Nanobody substitutions against a PemK/MazF family toxin

The starting design is a 124-residue nanobody that meets its target through all three CDR loops and the framework just after CDR2. The target is a PemK/MazF family toxin of a type II toxin-antitoxin system, from an unclassified Opitutaceae bacterium. All structures and binding effects described here are predicted by computation, and none is measured in a laboratory.

Target sequence: MTNTTLRQWDIVKVRINSEDKDEHHAVIISPKEYSESDKAHRLNVLYCTSKRPAIPAQEDEVLLNGADGLDRLTLVCCSFMYVIPRARISSITGRVALARQQAIRRKITAAFRL

Starting nanobody: QVQLVESGGGLVQAGDSLTLSCAASGRTSSLAFMGWFRQHPGKEREFVASIFLGDGGTYYADSVKGRFTISRDDVKNMVYLQMNSLKPEDTAVYYCAALPYGKDILSSKEYAYWGQGTQVTVSS

Backbone model:
Amino acid sequence: MTNTTLRQWDIVKVRINSEDKDEHHAVIISPKEYSESDKAHRLNVLYCTSKRPAIPAQEDEVLLNGADGLDRLTLVCCSFMYVIPRARISSITGRVALARQQAIRRKITAAFRL
Amino acid sequence: QVQLVESGGGLVQAGDSLTLSCAASGRTSSLAFMGWFRQHPGKEREFVASIFLGDGGTYYADSVKGRFTISRDDVKNMVYLQMNSLKPEDTAVYYCAALPYGKDILSSKEYAYWGQGTQVTVSS
Repeated sequence: MTNTTLRQWDIVKVRINSEDKDEHHAVIISPKEYSESDKAHRLNVLYCTSKRPAIPAQEDEVLLNGADGLDRLTLVCCSFMYVIPRARISSITGRVALARQQAIRRKITAAFRL
Repeated sequence: QVQLVESGGGLVQAGDSLTLSCAASGRTSSLAFMGWFRQHPGKEREFVASIFLGDGGTYYADSVKGRFTISRDDVKNMVYLQMNSLKPEDTAVYYCAALPYGKDILSSKEYAYWGQGTQVTVSS
């Protein structure tokens, strides 16, 4: 899964570890210098979930849908940032639409008191 | 219920450029991505490039990055592959393909619609 460019705002699927077949969506938030470099071994992402009702979204959440390339309602958890190894990304399934990128920026800022 | 028709293939010399076109018709609103795969003789289809029909974000295989450009014309429902600095190893049948929402852009198995293919031959 490392033979294509990964970009900020890509929606990807991530394995929890190399033996785990369970995947979850994540949004790449690493800036261009990291996400598009084949030498960067780790990326910062935001956790996503579709396992619970999306409405109403919580204060730190942003709703994604077909405008972002997804086939189901998906919540980006803007306070749940983590580092993943690049090798754990198994697929690219969409990209966060511009208006939602702005909403996510604001909610990250608020969640971390920046 | 989506048809894809490729055109623009042919025989060229190493170092030449070539543009492939893909015309899409039918119920294209169900598609999230359109892209190109290629199949070398005796090999499986491999990913070349893809474009998101929402915001136009593009993805490339490492083997073509910097040489090939995918683009689209939303009004005409056309997707193009501009191939520059062609090498003999680019010789393959090129297929246009279309991907529904929520699917893996790199997985040929998940593309729901395919064109007939167009031959590109690059002589040394």

Numbering runs sequentially along each chain, without an antibody numbering scheme. In the nanobody's CDR1, F33 rests on target G94. In CDR2, F52 lies against target D68, G69 and R95, D55 forms a salt bridge with R95, and Y59 hydrogen-bonds to D10 and leans on I92. Framework residues Y60, D62 and K65 hydrogen-bond to the target's N-terminal T4, N3 and T5, respectively.

In CDR3, Y101 covers target G66, G69 and D71, while G102 and I105 pair their backbones with target G69 and I92. Nanobody D104 touches target S91, and L106 touches T4. Each mutant is made from the running best, initially this design, and compared with it.

As far as binding the target goes, F33M with Y101D is predicted to be highly detrimental. The mutant has no reliable placement on the target. Both substitutions remove an aromatic ring, one from target G94 and one from the loop around G69, and the aspartate could also repel target D71. Their separate effects are unknown.

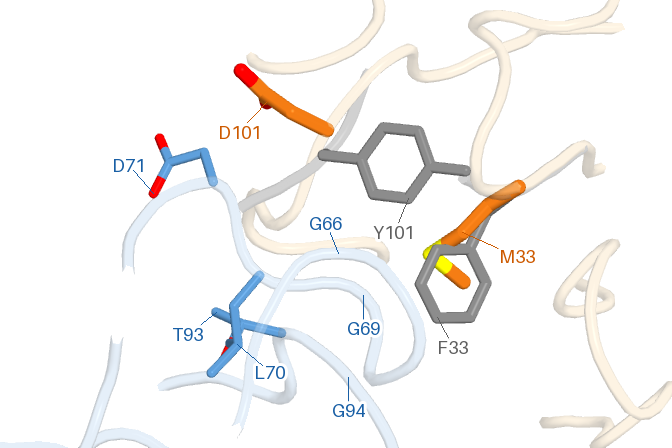
F33M and Y101D laid onto the earlier pose near target G66, G69, D71 and G94, with old side chains gray, new ones orange and target residues blue. Dashes in these pictures mark polar contacts in a single prediction; only those that persist from model to model count as bonds in the text.

With F52Q in place, predicted binding falls. The glutamine hydrogen-bonds to the backbone of target A67, but the ring's packing against D68, G69 and R95 is gone, as is the salt bridge from nanobody D55 to R95. The ring may help hold that arginine in position.

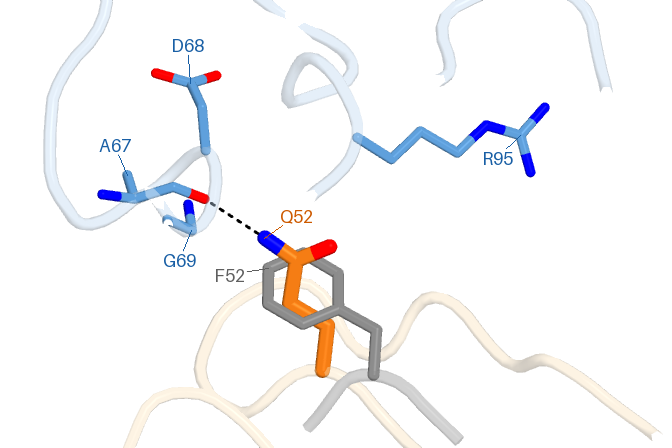
F52Q beside target A67, D68, G69 and R95.

The predicted change in binding for G102E is a large decrease. Nanobody G102 makes a backbone hydrogen bond with target G69, and the glutamate mutant cannot be placed with confidence. Glycine permits close approaches and unusual backbone angles, so a side chain here probably crowds the contact or distorts the loop.

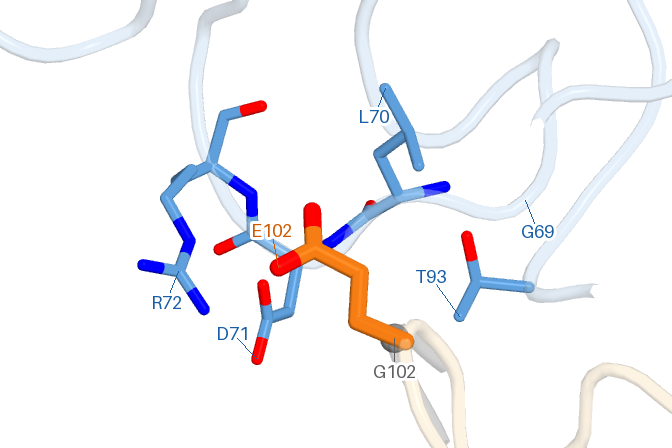
G102E laid onto the earlier pose, with target G69, L70, D71, R72 and T93.

Binding-wise, the G57T and D104N mutant is predicted to be improved. Nanobody G57 only grazes target R7, whereas the threonine packs against R95. N104 keeps the aspartate's contact with target S91 and adds hydrogen bonds to the backbone of S90 and I92, plausibly because an amide can donate to carbonyls where a carboxylate cannot. Either substitution could account for the gain, and both are carried into the new running best.

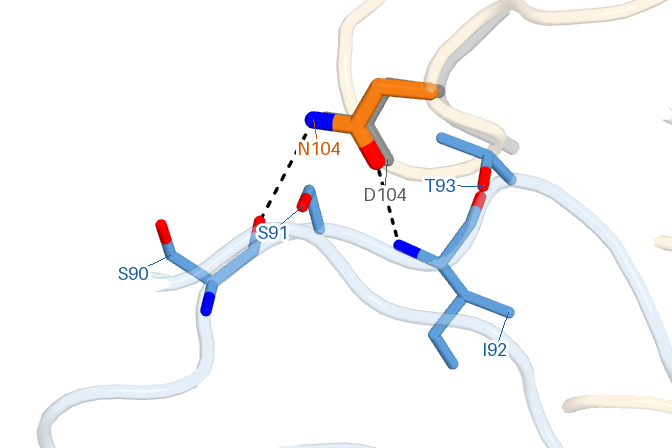
D104N beside target S90, S91, I92 and T93.

Against the running best, N104L with L106T is predicted to be far weaker. No dependable pose emerges. Leucine cannot make the side-chain hydrogen bonds of N104 to the target backbone, and threonine offers target T4 less nonpolar surface than L106 does. Either loss could matter.

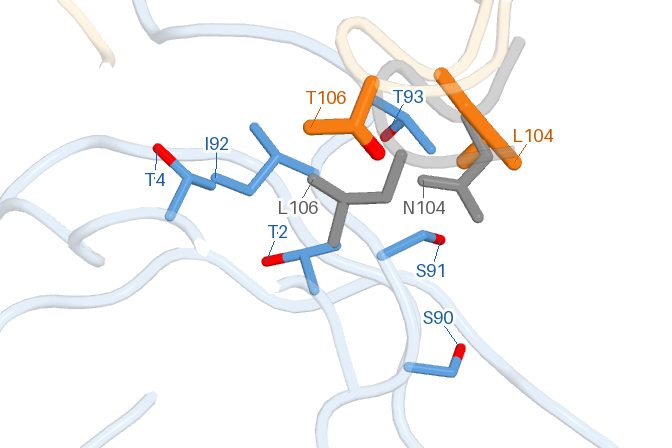
N104L and L106T with target T2, T4 and S90 to T93.

The complex between the target and the K103F and N104R mutant is predicted to be much less tight than the running best. Nanobody K103 only brushes target I92 and T93, while N104 bonds to the backbone of S90 and I92. The mutant's position is too uncertain to show what replaces those contacts, so neither substitution can be singled out.

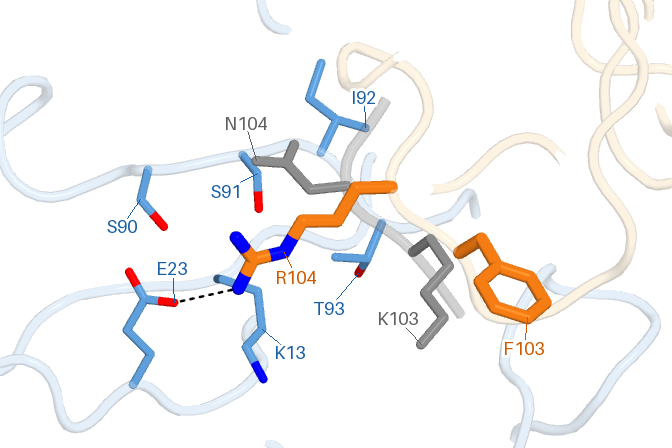
K103F and N104R with target K13, E23 and S90 to T93.

For binding the target, L106K is predicted to be strongly detrimental. The leucine rests against target T4, and with lysine the nanobody finds no convincing pose. This spot probably favors a nonpolar side chain and tolerates a charge poorly.

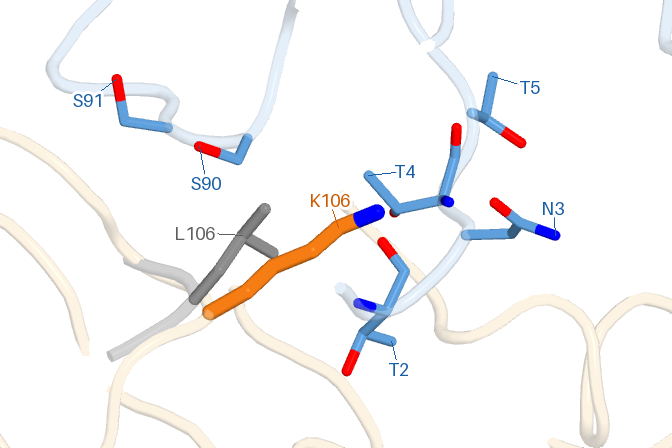
L106K laid onto the earlier pose, with target T2 to T5, S90 and S91.

With K103Y in place, predicted binding falls sharply, and the mutant's placement is unreliable. The lysine's faint contact with target I92 and T93 does not explain so large an effect. It may matter for the shape or charge of CDR3 instead.

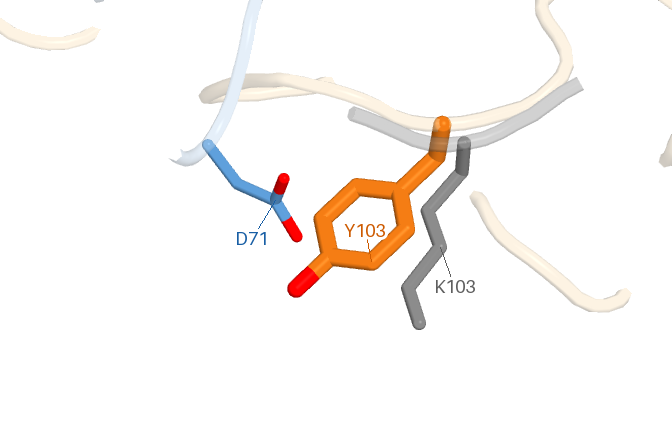
K103Y with target D71.

The computed change in binding for F52Y with K103R is a decrease. In the running best, nanobody F52 lies on target G69. The tyrosine keeps that contact, packs against R95 and hydrogen-bonds to the backbone of A67 and G69, while R103 stays as marginal to I92 and T93 as the lysine. These contacts do not explain the decline, and added hydrogen bonds evidently do not guarantee a better prediction.

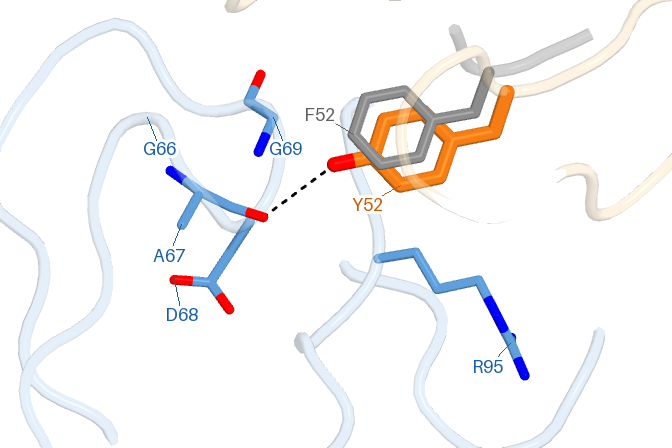
F52Y beside target G66 to G69 and R95.

In predicted binding, the Y101P and I105L mutant is improved. P101 gives up the tyrosine's contacts with target G66 and G69, keeps D71 and reaches L70. L105 preserves the isoleucine's backbone pairing and packing with target I92. Elsewhere, nanobody F33 gains contact with target T93, and F52 with D68. Proline may stiffen CDR3 in a suitable shape, though its share of the gain is not isolated. Both substitutions join the running best.

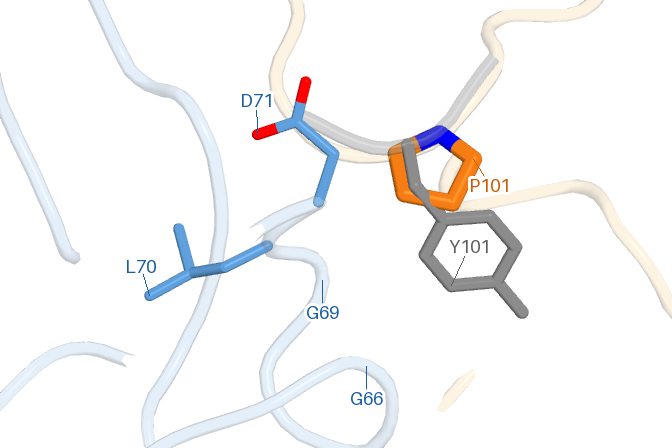
Y101P beside target G66, G69, L70 and D71.

Compared with the running best, F33Y with Y59D is predicted to be much weaker. Y33 still touches target G94 but loses T93. D59 forms a salt bridge with target R7, giving up the tyrosine's hydrogen bond to D10 and its packing on D10 and I92. The backbone bonds from nanobody Y60 and D62 to target T4 and N3 also disappear. Y59 may brace this side of the interface, although F33Y could contribute to the loss.

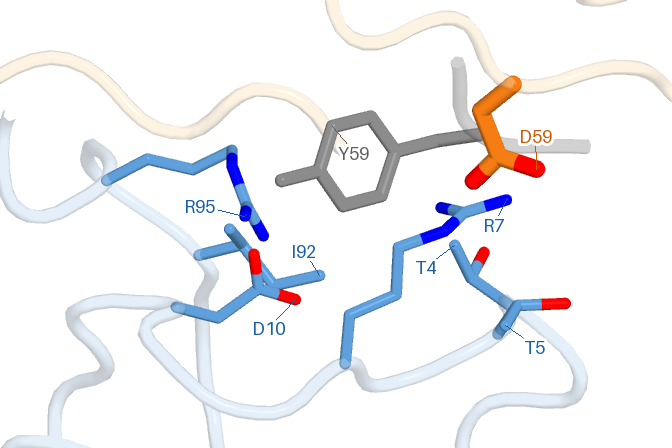
Y59D with target T4, T5, R7, D10, I92 and R95.

The N104F mutant is predicted to bind the target less tightly than the running best. The ring packs against target K13, S91 and T93, and nanobody L105 gains a backbone hydrogen bond to S91, but the asparagine's bonds to S90 and I92 are lost. Packing seems a poor exchange for hydrogen bonding on this polar patch.

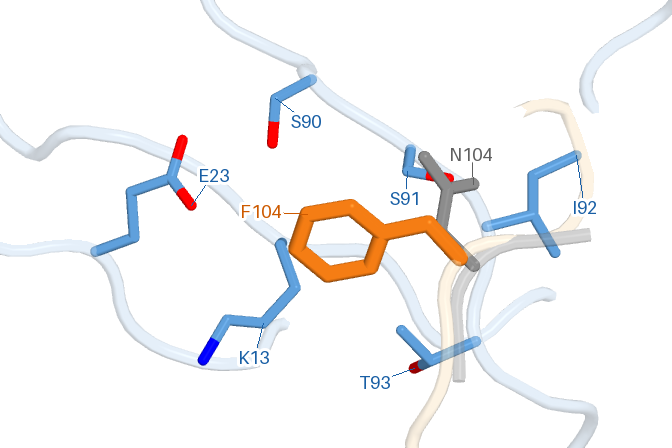
N104F beside target K13, E23 and S90 to T93.

As far as binding goes, T57S with K103I is predicted to be very detrimental. In the running best, nanobody T57 lies against target R7 and R95 and hydrogen-bonds to R95. The mutant yields no trustworthy pose. Serine keeps the hydroxyl and drops only a methyl, so the earlier K103Y result makes the loss of lysine a reasonable suspect, though an unproven one.

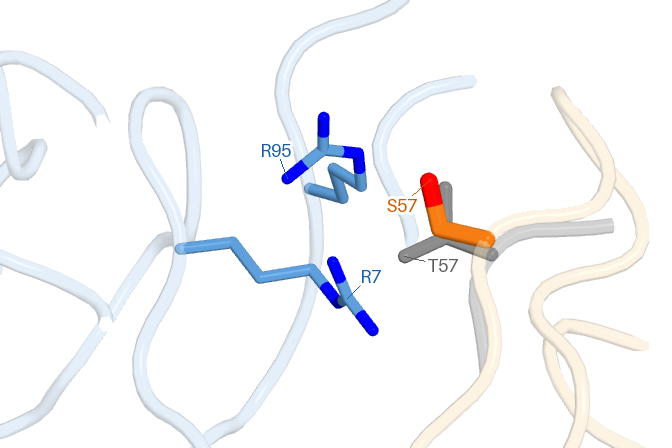
T57S beside target R7 and R95.

With N104K in place, predicted binding rises. Where asparagine bonds to the backbone of target S90 and I92, lysine packs along K13 and S91, hydrogen-bonds to S90 and reaches E23 for a salt bridge. Nanobody L105 and L106 also gain backbone hydrogen bonds to S91. A long, flexible donor with a positive tip appears to suit this patch. Arginine might do likewise, but it appears only alongside K103F, which could mask any benefit. N104K is carried into the running best.

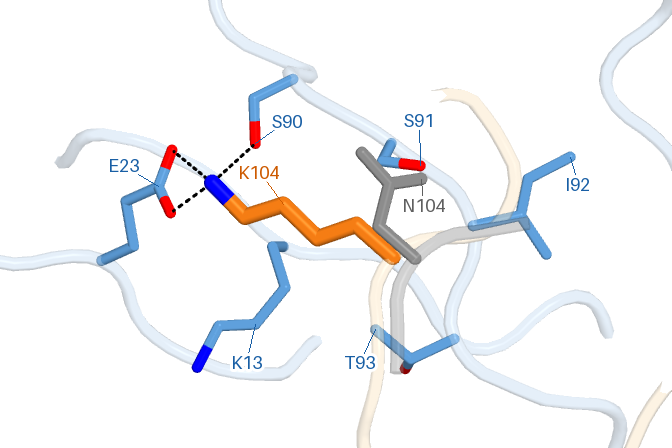
N104K beside target K13, E23 and S90 to T93.

The predicted change in binding for F52T with G102Y is a steep decrease, with no credible pose. Threonine is likely too short to cover target D68, G69 and R95 as F52 does, and tyrosine adds bulk where G102 meets the backbone of target G69. Both readings agree with the single substitutions at these positions, but this pair cannot separate them.

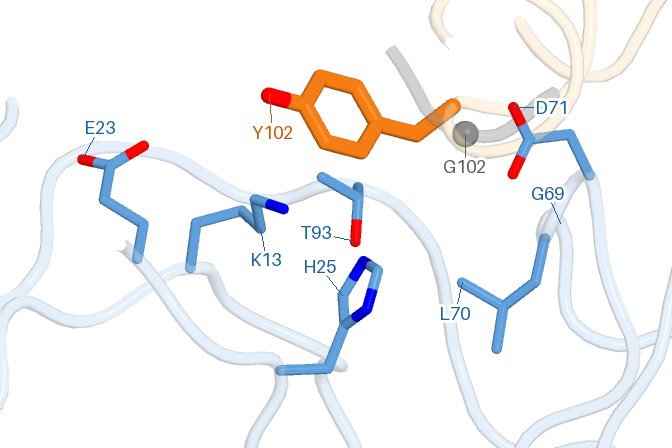
G102Y laid onto the earlier pose, with target K13, E23, H25, G69, L70, D71 and T93.

Binding-wise, the P101I and L106I mutant is predicted to be severely impaired, and its placement is uncertain. Nanobody P101 sits on target L70 and D71, while L106 touches T4 and bonds through its backbone to S91. Both replacements are nonpolar, so the trouble may be shape: one removes proline's constraint, and the other moves a branch next to the backbone.

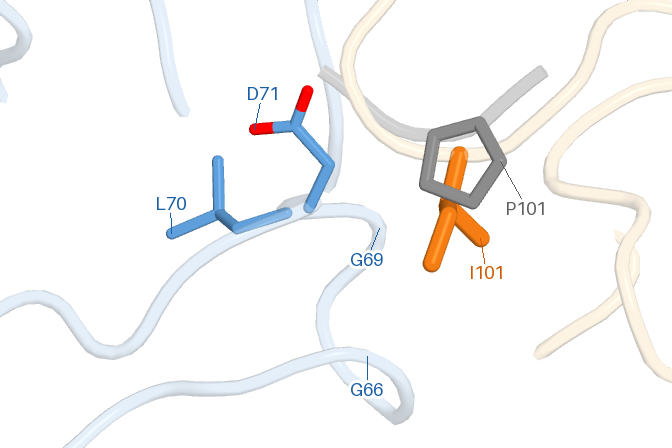
P101I beside target G66, G69, L70 and D71.

The best design overall is the one reached with N104K. Relative to the start it carries G57T, Y101P, D104K and I105L, and it is predicted to bind far better, with a confidently modelled interface.

Final nanobody: QVQLVESGGGLVQAGDSLTLSCAASGRTSSLAFMGWFRQHPGKEREFVASIFLGDGTTYYADSVKGRFTISRDDVKNMVYLQMNSLKPEDTAVYYCAALPPGKKLLSSKEYAYWGQGTQVTVSS

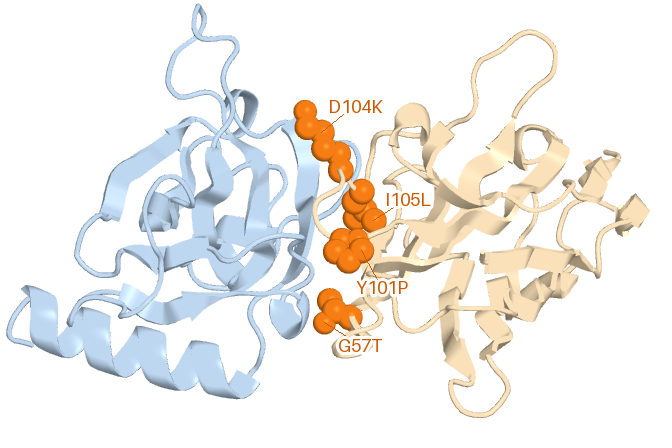
The whole final complex, with the target pale blue, the nanobody pale orange and the side chains that differ from the start as orange spheres.

The predictions favor a CDR3 that fits closely against the target's backbone. That means glycine at nanobody position 102 against target G69, a hydrogen-bond donor at 104, best of all a lysine that reaches target E23, and leucine at 106 against target T4. Proline at 101 on target L70 and D71 and leucine at 105 on I92 are favored as a pair. Lysine at 103 is worth keeping despite its slight contact.

Outside CDR3, the predictions favor phenylalanines at 33 and 52 over the target's G94 and G69, aspartate at 55 and threonine at 57 around target R95, and tyrosine at 59 on target D10 and I92. The hydrogen bonds from nanobody T58, Y60, D62 and K65 to the target's N-terminal segment complete the interface. The predictions disfavor a large side chain at 102, an aromatic ring at 103 or 104, a positive charge at 106, and trading the ring at 52 or 59 for a smaller polar group, even when that group finds a new hydrogen bond or salt bridge.